# Tuning a nanobody against FeoA

An arginine on a helix, flanked by glutamates, a leucine and valines, marks this binding site on FeoA, an iron transport protein from Phyllobacteriaceae. The binder is a nanobody. All structures and binding effects here are computed and would need testing in the lab.

Target: MTTHGQFRLGQARRGQRGIIAAVGRSPGATNGRDEVFDVELERRLLEIGFVEGARVEVLHEGFLGRDPIAVKVDSMRVALRRHEADMILVREAPAQGPAGTAPR

Starting nanobody: QVQLQESGGGLVQPGGSLRLSCAASGSISSGKILGWYRQDPGKGRELVALIREGFPPAYAGSVKGRFTISRDNAKNTVYLEMSSLKPEDTAVYYCNAFDYKRGREPRDFWGQGTQVTVSS

Here is the predicted structure of the unmutated complex.
């Protein structure tokens, strides 16, 4: 089930921020041979601190908006490839900077 | 603190079936990842199956279609139903709980293991 106001961190642009809602493959996602890889990636992300409730912000993007992205998670700065960051579902934070900015 | 106790291992002929159980004591958060690993003599532990609320179960390719992981939240127990067993499934099977929470070091809990032997 998709909730409104959520985005995958791997699809985010510099300056997007929010609260981590979940880490891991979405329910109903394909169960190919990558299941073990996804589990290992999920555990590494959780170990670093990408857990539900943590604050996250995209600080920098790679050349032409590509890999890697630099992400602040709570008080840490971590570089992620976008495919790694796609495991992270973020609930967009309300009322950023100037109040009530409409979506672009 | 989480304590894990496996049961259900034993000796079985090829093609047979077994059901492993892992009873967990203590508080398990809704974000915990529960699962089964196995270890052959002389090798490292390898993932067999994992289960987590809100996500589909995950399986190693070598057991997919033959093994099924399930969870009974009321009994705080995880099961591994094993069918079409092969000699290569011979191993010690360990229950694992990976416990994580914001602001705290994640923790791994392991059972002591239960032997599964598939021999003709």
């Amino acid at each position: 089930m998709t909730t409104h106001g959520q985005f995958r961190l791997g699809q985010a642009r510099r300056g997007q921020r929010g609260i981590i809602a979940a880490v891991g493959r979405s329910p109903g996602a394909t169960n190919g041979r990558d299941e073990v890889f996804d589990v290992e990636l999920e555990r590494r992300l959780l170990e670093i601190g990408f857990v539900e409730g943590a604050r996250v912000e995209v600080l920098h993007e790679g050349f032409l908006g590509r890999d890697p992205i630099a992400v602040k998670v709570d008080s840490m700065r971590v570089a992620l490839r976008r495919h790694e960051a796609d495991m992270i579902l973020v609930r967009e934070a309300p009322a950023q900077g100037p109040a009530g900015t409409a979506p672009r | 603190q989480v304590q894990l106790q496996e049961s259900g291992g034993g000796l079985v002929q090829p093609g047979g079936s077994l059901r492993l159980s892992c009873a967990a004591s203590g508080s398990i958060s809704s974000g915990k990842i529960l699962g089964w690993y196995r270890q052959d003599p002389g090798k490292g532990r390898e993932l067999v199956a994992l289960i987590r609320e809100g996500f589909p179960p995950a399986y190693a390719g070598s057991v997919k279609g033959r093994f099924t992981i399930s969870r009974d939240n009321a009994k705080n127990t995880v099961y591994l139903e094993m069918s079409s067993l092969k000699p290569e499934d011979t191993a010690v099977y360990y229950c694992n709980a990976f416990d994580y929470k914001r602001g705290r070091e994640p923790r791994d809990f392991w059972g002591q293991g239960t032997q599964v032997t598939v021999s003709s």

Numbering is sequential along each chain, not by an antibody scheme. Every mutation is in the nanobody, and each design builds on the running best.

## Design 1: Tyr59 to Phe, Tyr100 to Lys

Problem: What happens when these tyrosines, in CDR2 and CDR3, are replaced?

Solution: Computed binding goes up, and both mutations carry forward. Phe59 keeps the backbone hydrogen bond to the target's Glu35. Lys100 packs against the target's Leu46 and Val51, as tyrosine did, and adds Glu47, whose charge may suit it. Framework Tyr37 loses its hydrogen bond to the target's Arg43.

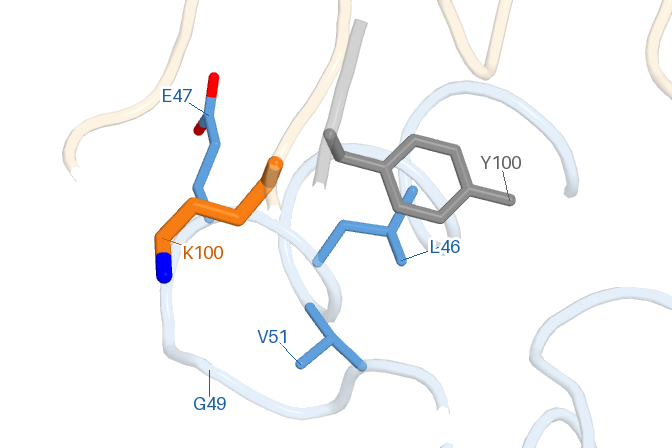
Tyr100 to Lys, with the old side chain gray, the new one orange, and target Leu46, Glu47 and Val51 blue. Only one of the repeated predictions is pictured each time, with dashes for its possible hydrogen bonds; the discussion ignores those that don't recur across predictions.

## Design 2: Phe55 to Met, Phe98 to Asn, Lys100 to Ser

Problem: Can CDR2 and CDR3 use smaller side chains?

Solution: This is expected to be a far weaker binder, with no reliable pose. In the running best, Phe55 covers the target's Gly24 and Arg25, while Phe98 and Lys100 share its Leu46 and Glu47. Lost packing is a plausible cause.

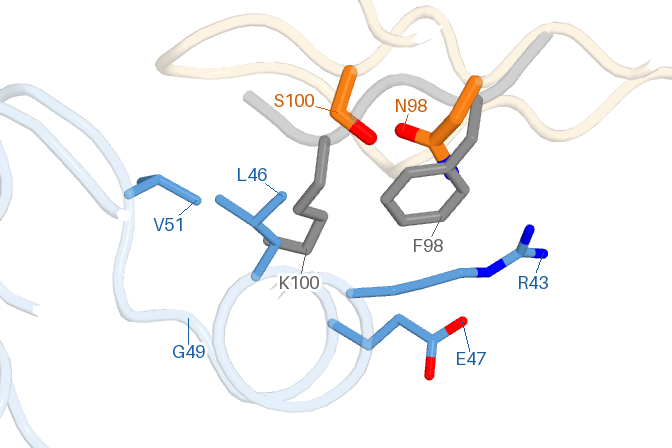
Phe98 to Asn and Lys100 to Ser, overlaid on the earlier pose near target Arg43, Leu46, Glu47 and Val51.

## Design 3: Phe98 to Met

Problem: Can a flexible hydrophobic chain replace this CDR3 ring?

Solution: Computed binding drops sharply, and no dependable pose emerges. Phe98 lies across the target's Arg43, Leu46 and Glu47. Methionine is also greasy, so the ring's flat, rigid shape probably matters.

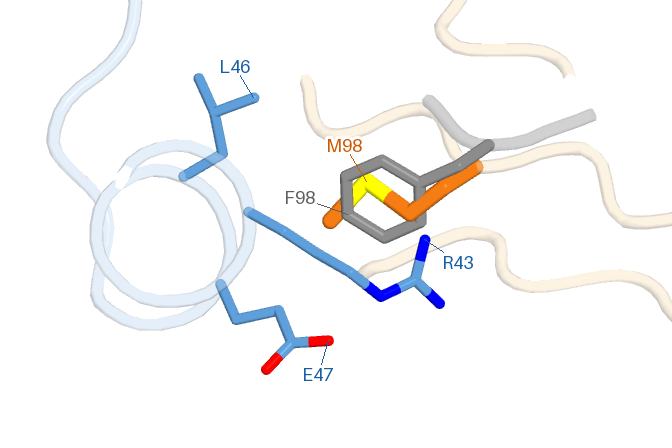
Phe98 to Met beside target Arg43, Leu46 and Glu47.

## Design 4: Leu50 to Phe, Pro56 to Tyr, Asn96 to Phe

Problem: How do extra aromatics fare in CDR2 and CDR3?

Solution: The modelled interface deteriorates. Phe50 extends leucine's packing on the target's Val39 to Glu42, and Tyr37 gains a hydrogen bond to the target's Glu40. However, Tyr56 gives up proline's contact with the target's Pro27, and Phe96 cannot make asparagine's hydrogen bond to Arg43.

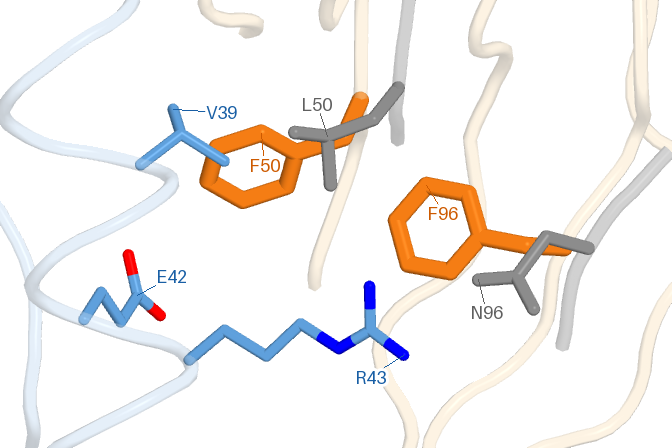
Leu50 to Phe and Asn96 to Phe near target Val39, Glu42 and Arg43.

## Design 5: Phe55 to Thr, Phe98 to Tyr, Arg102 to Phe

Problem: What does reshuffling the rings in CDR2 and CDR3 do?

Solution: It is expected to reduce affinity greatly, and the pose becomes uncertain. Arg102 had packed along the target's Val51, Gly53 and Ala54, with a hydrogen bond to the Gly53 backbone and a salt bridge to Asp74. Phenylalanine can make neither bond, though the other mutations may share the blame.

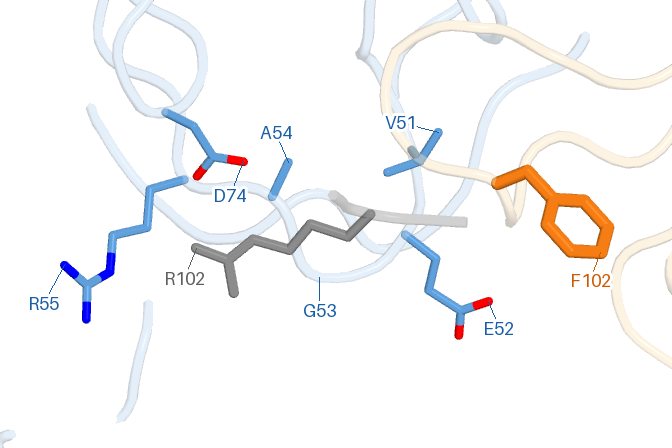
Arg102 to Phe, overlaid on the earlier pose near target Val51, Gly53, Ala54 and Asp74.

## Design 6: Ile33 to Gln

Problem: Does a polar side chain suit this CDR1 position?

Solution: The modelled interface improves, making this the running best. Isoleucine rested on the target's Leu46. Glutamine instead lies against Arg43 and hydrogen bonds to both it and the Val39 backbone, which likely explains the gain.

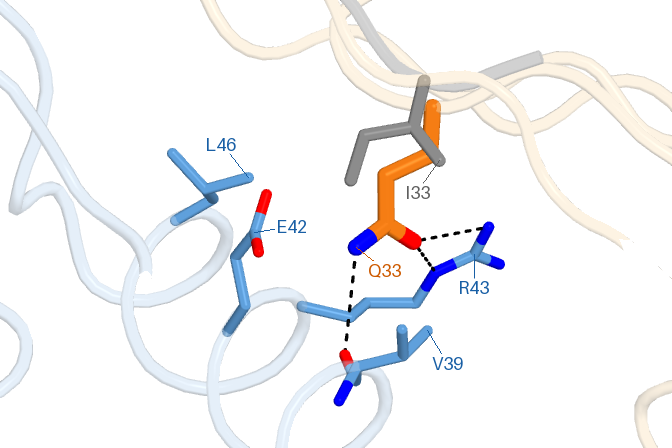
Ile33 to Gln among target Val39, Arg43 and Leu46.

## Design 7: Phe55 to Trp

Problem: What does a larger ring do in CDR2?

Solution: Computed binding is essentially unchanged, so Phe55 stays. Tryptophan covers the same target residues, Val23, Gly24 and Arg25, and adds a hydrogen bond to the Val23 backbone. The nanobody's Arg52 also packs against the target's Glu42, yet these extras bring no clear benefit.

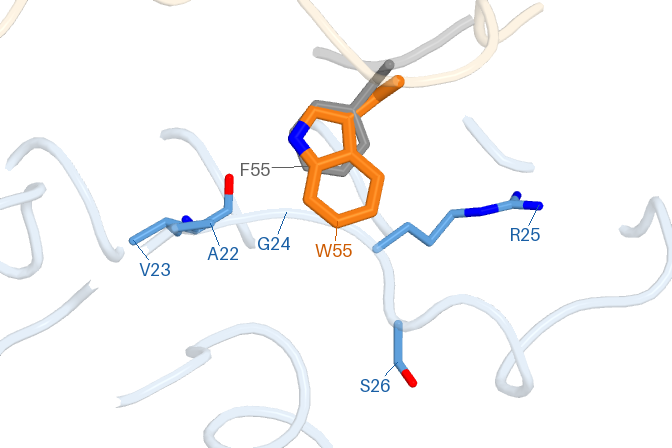
Phe55 to Trp beside target Val23, Gly24 and Arg25.

## Design 8: Phe59 to Asn, Pro106 to Tyr

Problem: What if CDR2 loses a ring and CDR3 gains one?

Solution: Computed binding goes down steeply. Tyr106 adds the target's Leu46 to proline's contact with Glu47, but Asn59 loses the backbone bond to Glu35 and only grazes Val36. The nanobody shifts, gaining contacts with the target's Glu35 and Glu40 elsewhere while Gln33 loses its hold on Val39 and Arg43.

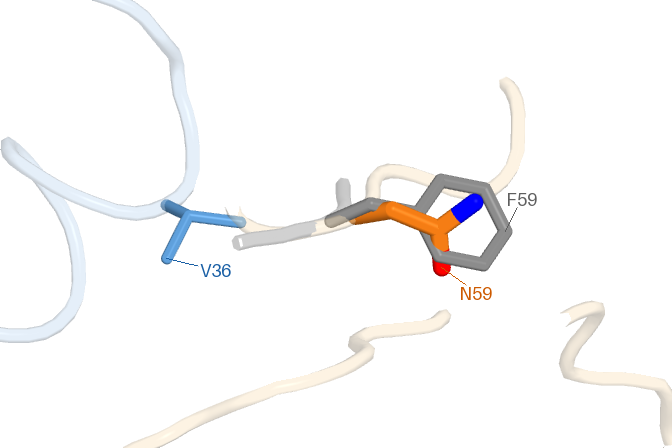
Phe59 to Asn near target Val36, with the old binder overlaid on the new pose.

## Design 9: Arg52 to Leu, Phe55 to Gln

Problem: How does CDR2 fare without this charge and ring?

Solution: The design is expected to be a weaker binder. Leu52 cannot keep arginine's salt bridge to the target's Glu42, and Gln55 merely brushes Arg25, where phenylalanine covered Val23 through Arg25. In the shifted pose, the nanobody's Lys100 pairs with Glu42 but leaves Val51.

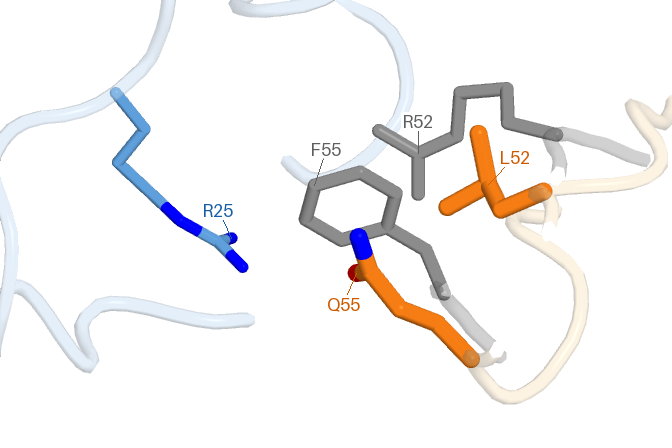
Arg52 to Leu and Phe55 to Gln near target Arg25, with the old binder overlaid on the new pose.

## Design 10: Arg52 to Ser, Phe59 to Leu, Phe98 to Leu

Problem: Can these CDR2 and CDR3 residues be trimmed together?

Solution: The modelled interface deteriorates badly, leaving no trustworthy pose. Serine cannot form the salt bridge with the target's Glu42, and Leu98 lacks a flat face for its helix. Their separate effects are unknown, as is that of Leu59.

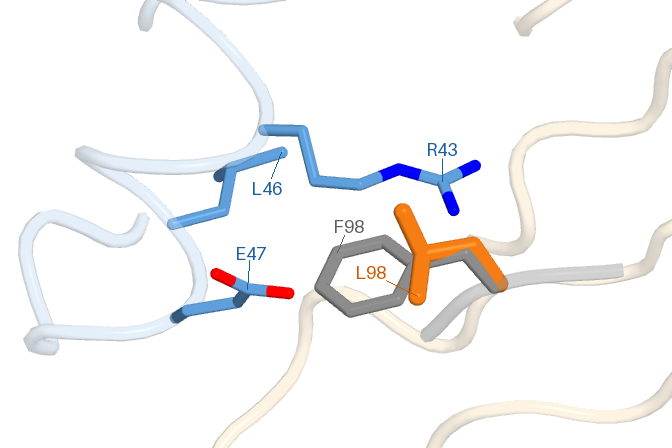
Phe98 to Leu, overlaid on the earlier pose near target Arg43, Leu46 and Glu47.

## Design 11: Leu50 to Phe, Arg52 to Gln, Arg102 to Asp

Problem: What follows from more bulk and less positive charge in these loops?

Solution: Expected affinity falls a long way, and the pose is unresolved. The arginines had paired with the target's Glu42 and Asp74. Although Arg102 also sits near the target's Arg55, an aspartate there would probably be repelled by Asp74.

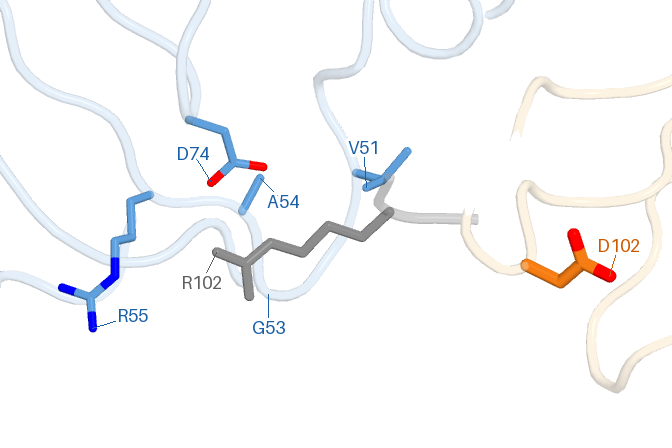
Arg102 to Asp, overlaid on the earlier pose near target Gly53, Arg55 and Asp74.

## Design 12: Phe59 to Tyr

Problem: What does restoring the original CDR2 tyrosine do?

Solution: It is expected to reduce affinity markedly. Position 59 loses its backbone bond to the target's Glu35, Gln33 trades its bond to Val39 for one to Glu42, and Phe55 slips off Val23. Tyrosine made that Glu35 bond in the starting nanobody, so its effect seems to depend on context. The contacts do not explain why.

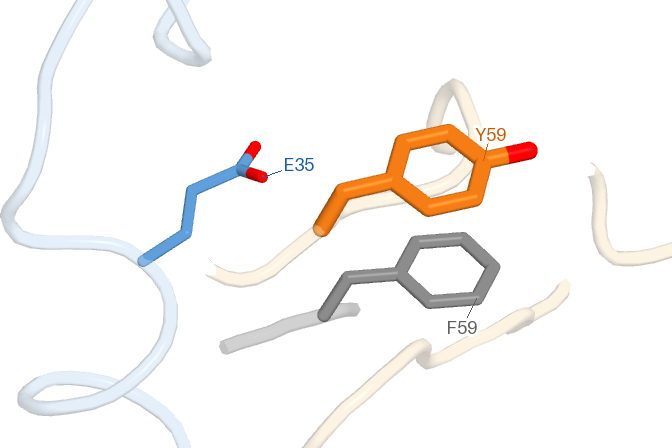
Phe59 to Tyr near target Glu35.

## Design 13: Pro56 to Gln

Problem: Does this CDR2 proline matter?

Solution: Computed binding holds about level, and Pro56 is kept. Glutamine drops the contact with the target's Pro27, and Phe55 leaves Val23, suggesting that both contacts are minor.

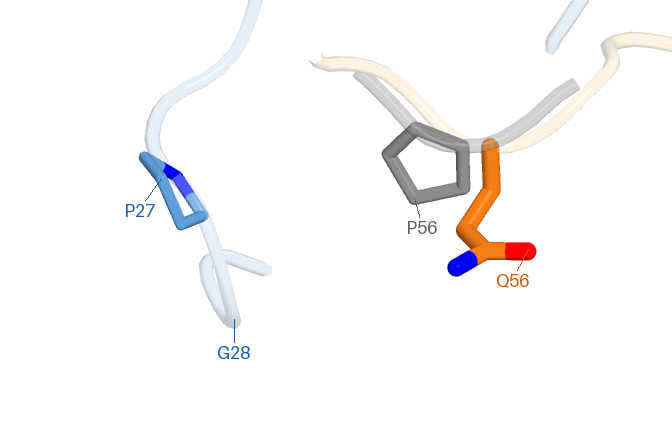
Pro56 to Gln near target Pro27 and Gly28.

## Design 14: Arg52 to Met, Phe98 to Ile

Problem: Can aliphatic side chains serve at these positions?

Solution: A much weaker binder is predicted, without a credible pose. Methionine offers the target's Glu42 no charge, and branched isoleucine probably cannot cover Arg43, Leu46 and Glu47 as the ring does.

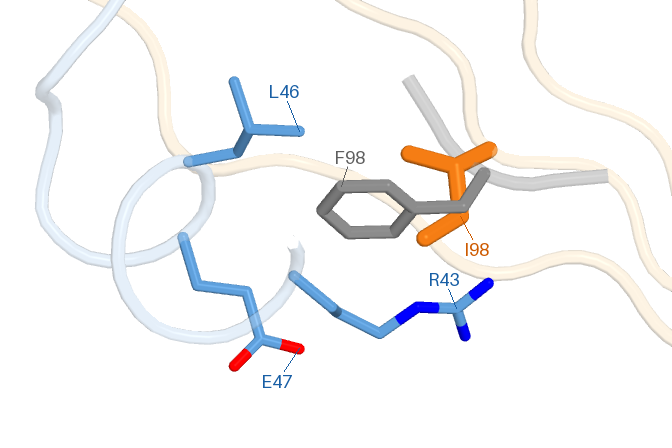
Phe98 to Ile, overlaid on the earlier pose near target Arg43, Leu46 and Glu47.

## Design 15: Phe98 to Glu

Problem: How does an acid fare beside the target's Arg43?

Solution: Computed binding plunges, and no convincing pose is found. Glutamate could in principle pair with Arg43, but it sacrifices the ring and would bring a charge near the target's nonpolar Leu46 and acidic Glu47.

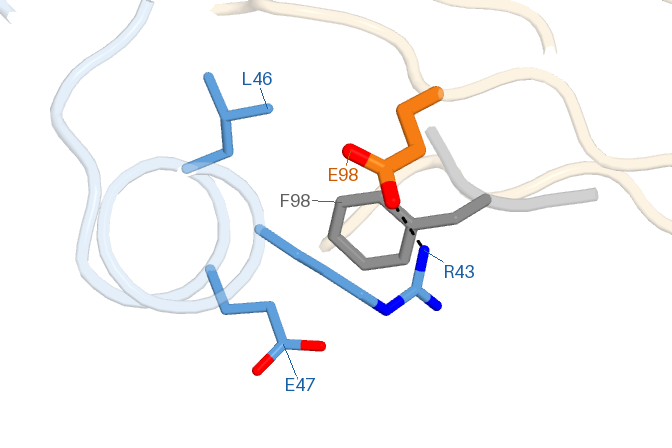
Phe98 to Glu beside target Arg43, Leu46 and Glu47.

## Design 16: Gln33 to Gly, Phe55 to Trp, Pro106 to Val

Problem: What happens with a mutation in each CDR?

Solution: The combination is expected to enhance affinity and becomes the running best. Trp55 covers the target's Gly24 and Arg25, exchanging Val23 for Ser26. Val106 keeps the Glu47 contact, and Arg52 gains packing on Glu42. Yet Gly33 forfeits glutamine's hydrogen bonds, and the nanobody's Asp108 loses its salt bridge to the target's Arg43. Trp55 alone was neutral, so the contacts do not readily explain the gain.

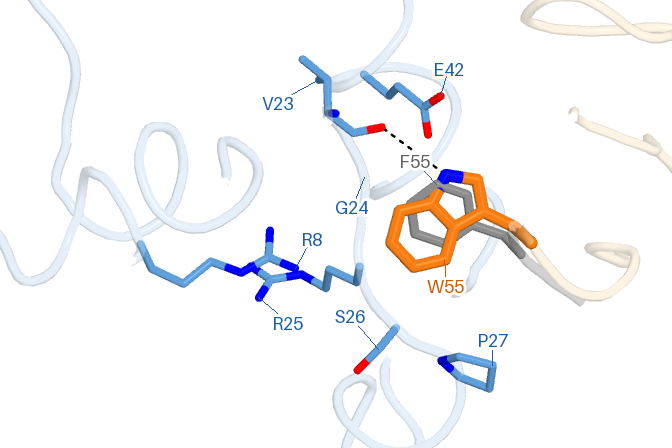
Phe55 to Trp beside target Gly24, Arg25 and Ser26.

## What FeoA wants from a binder

Design 16 is the overall best, carrying Gly33, Trp55, Phe59, Lys100 and Val106. It is expected to be a far stronger binder than the start, though confidence in its modelled interface is moderate.

Final nanobody: QVQLQESGGGLVQPGGSLRLSCAASGSISSGKGLGWYRQDPGKGRELVALIREGWPPAFAGSVKGRFTISRDNAKNTVYLEMSSLKPEDTAVYYCNAFDKKRGREVRDFWGQGTQVTVSS

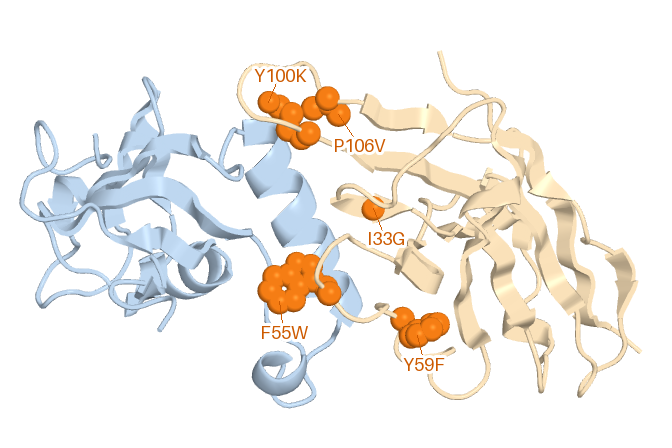
The final complex, with FeoA pale blue, the nanobody pale orange, and side chains that differ from the start as orange spheres.

The predictions most clearly favor phenylalanine at nanobody position 98, across the target's Arg43, Leu46 and Glu47. Every design replacing it loses a reliable pose, including the lone mutations to methionine and glutamate.

They also favor arginines at 52 and 102, paired with the target's Glu42 and Asp74, and Asn96 bonded to its Arg43, although these were only changed alongside other residues. Position 55 suits an aromatic over the target's Gly24 and Arg25, position 59 suits phenylalanine near Glu35, and position 100 accepts lysine along Leu46 and Val51. Positions 33 and 56 appear more forgiving.

On these predictions, avoid replacing Phe98, stripping the arginines' charges or returning position 59 to tyrosine, and do not assume that an extra contact means a better design.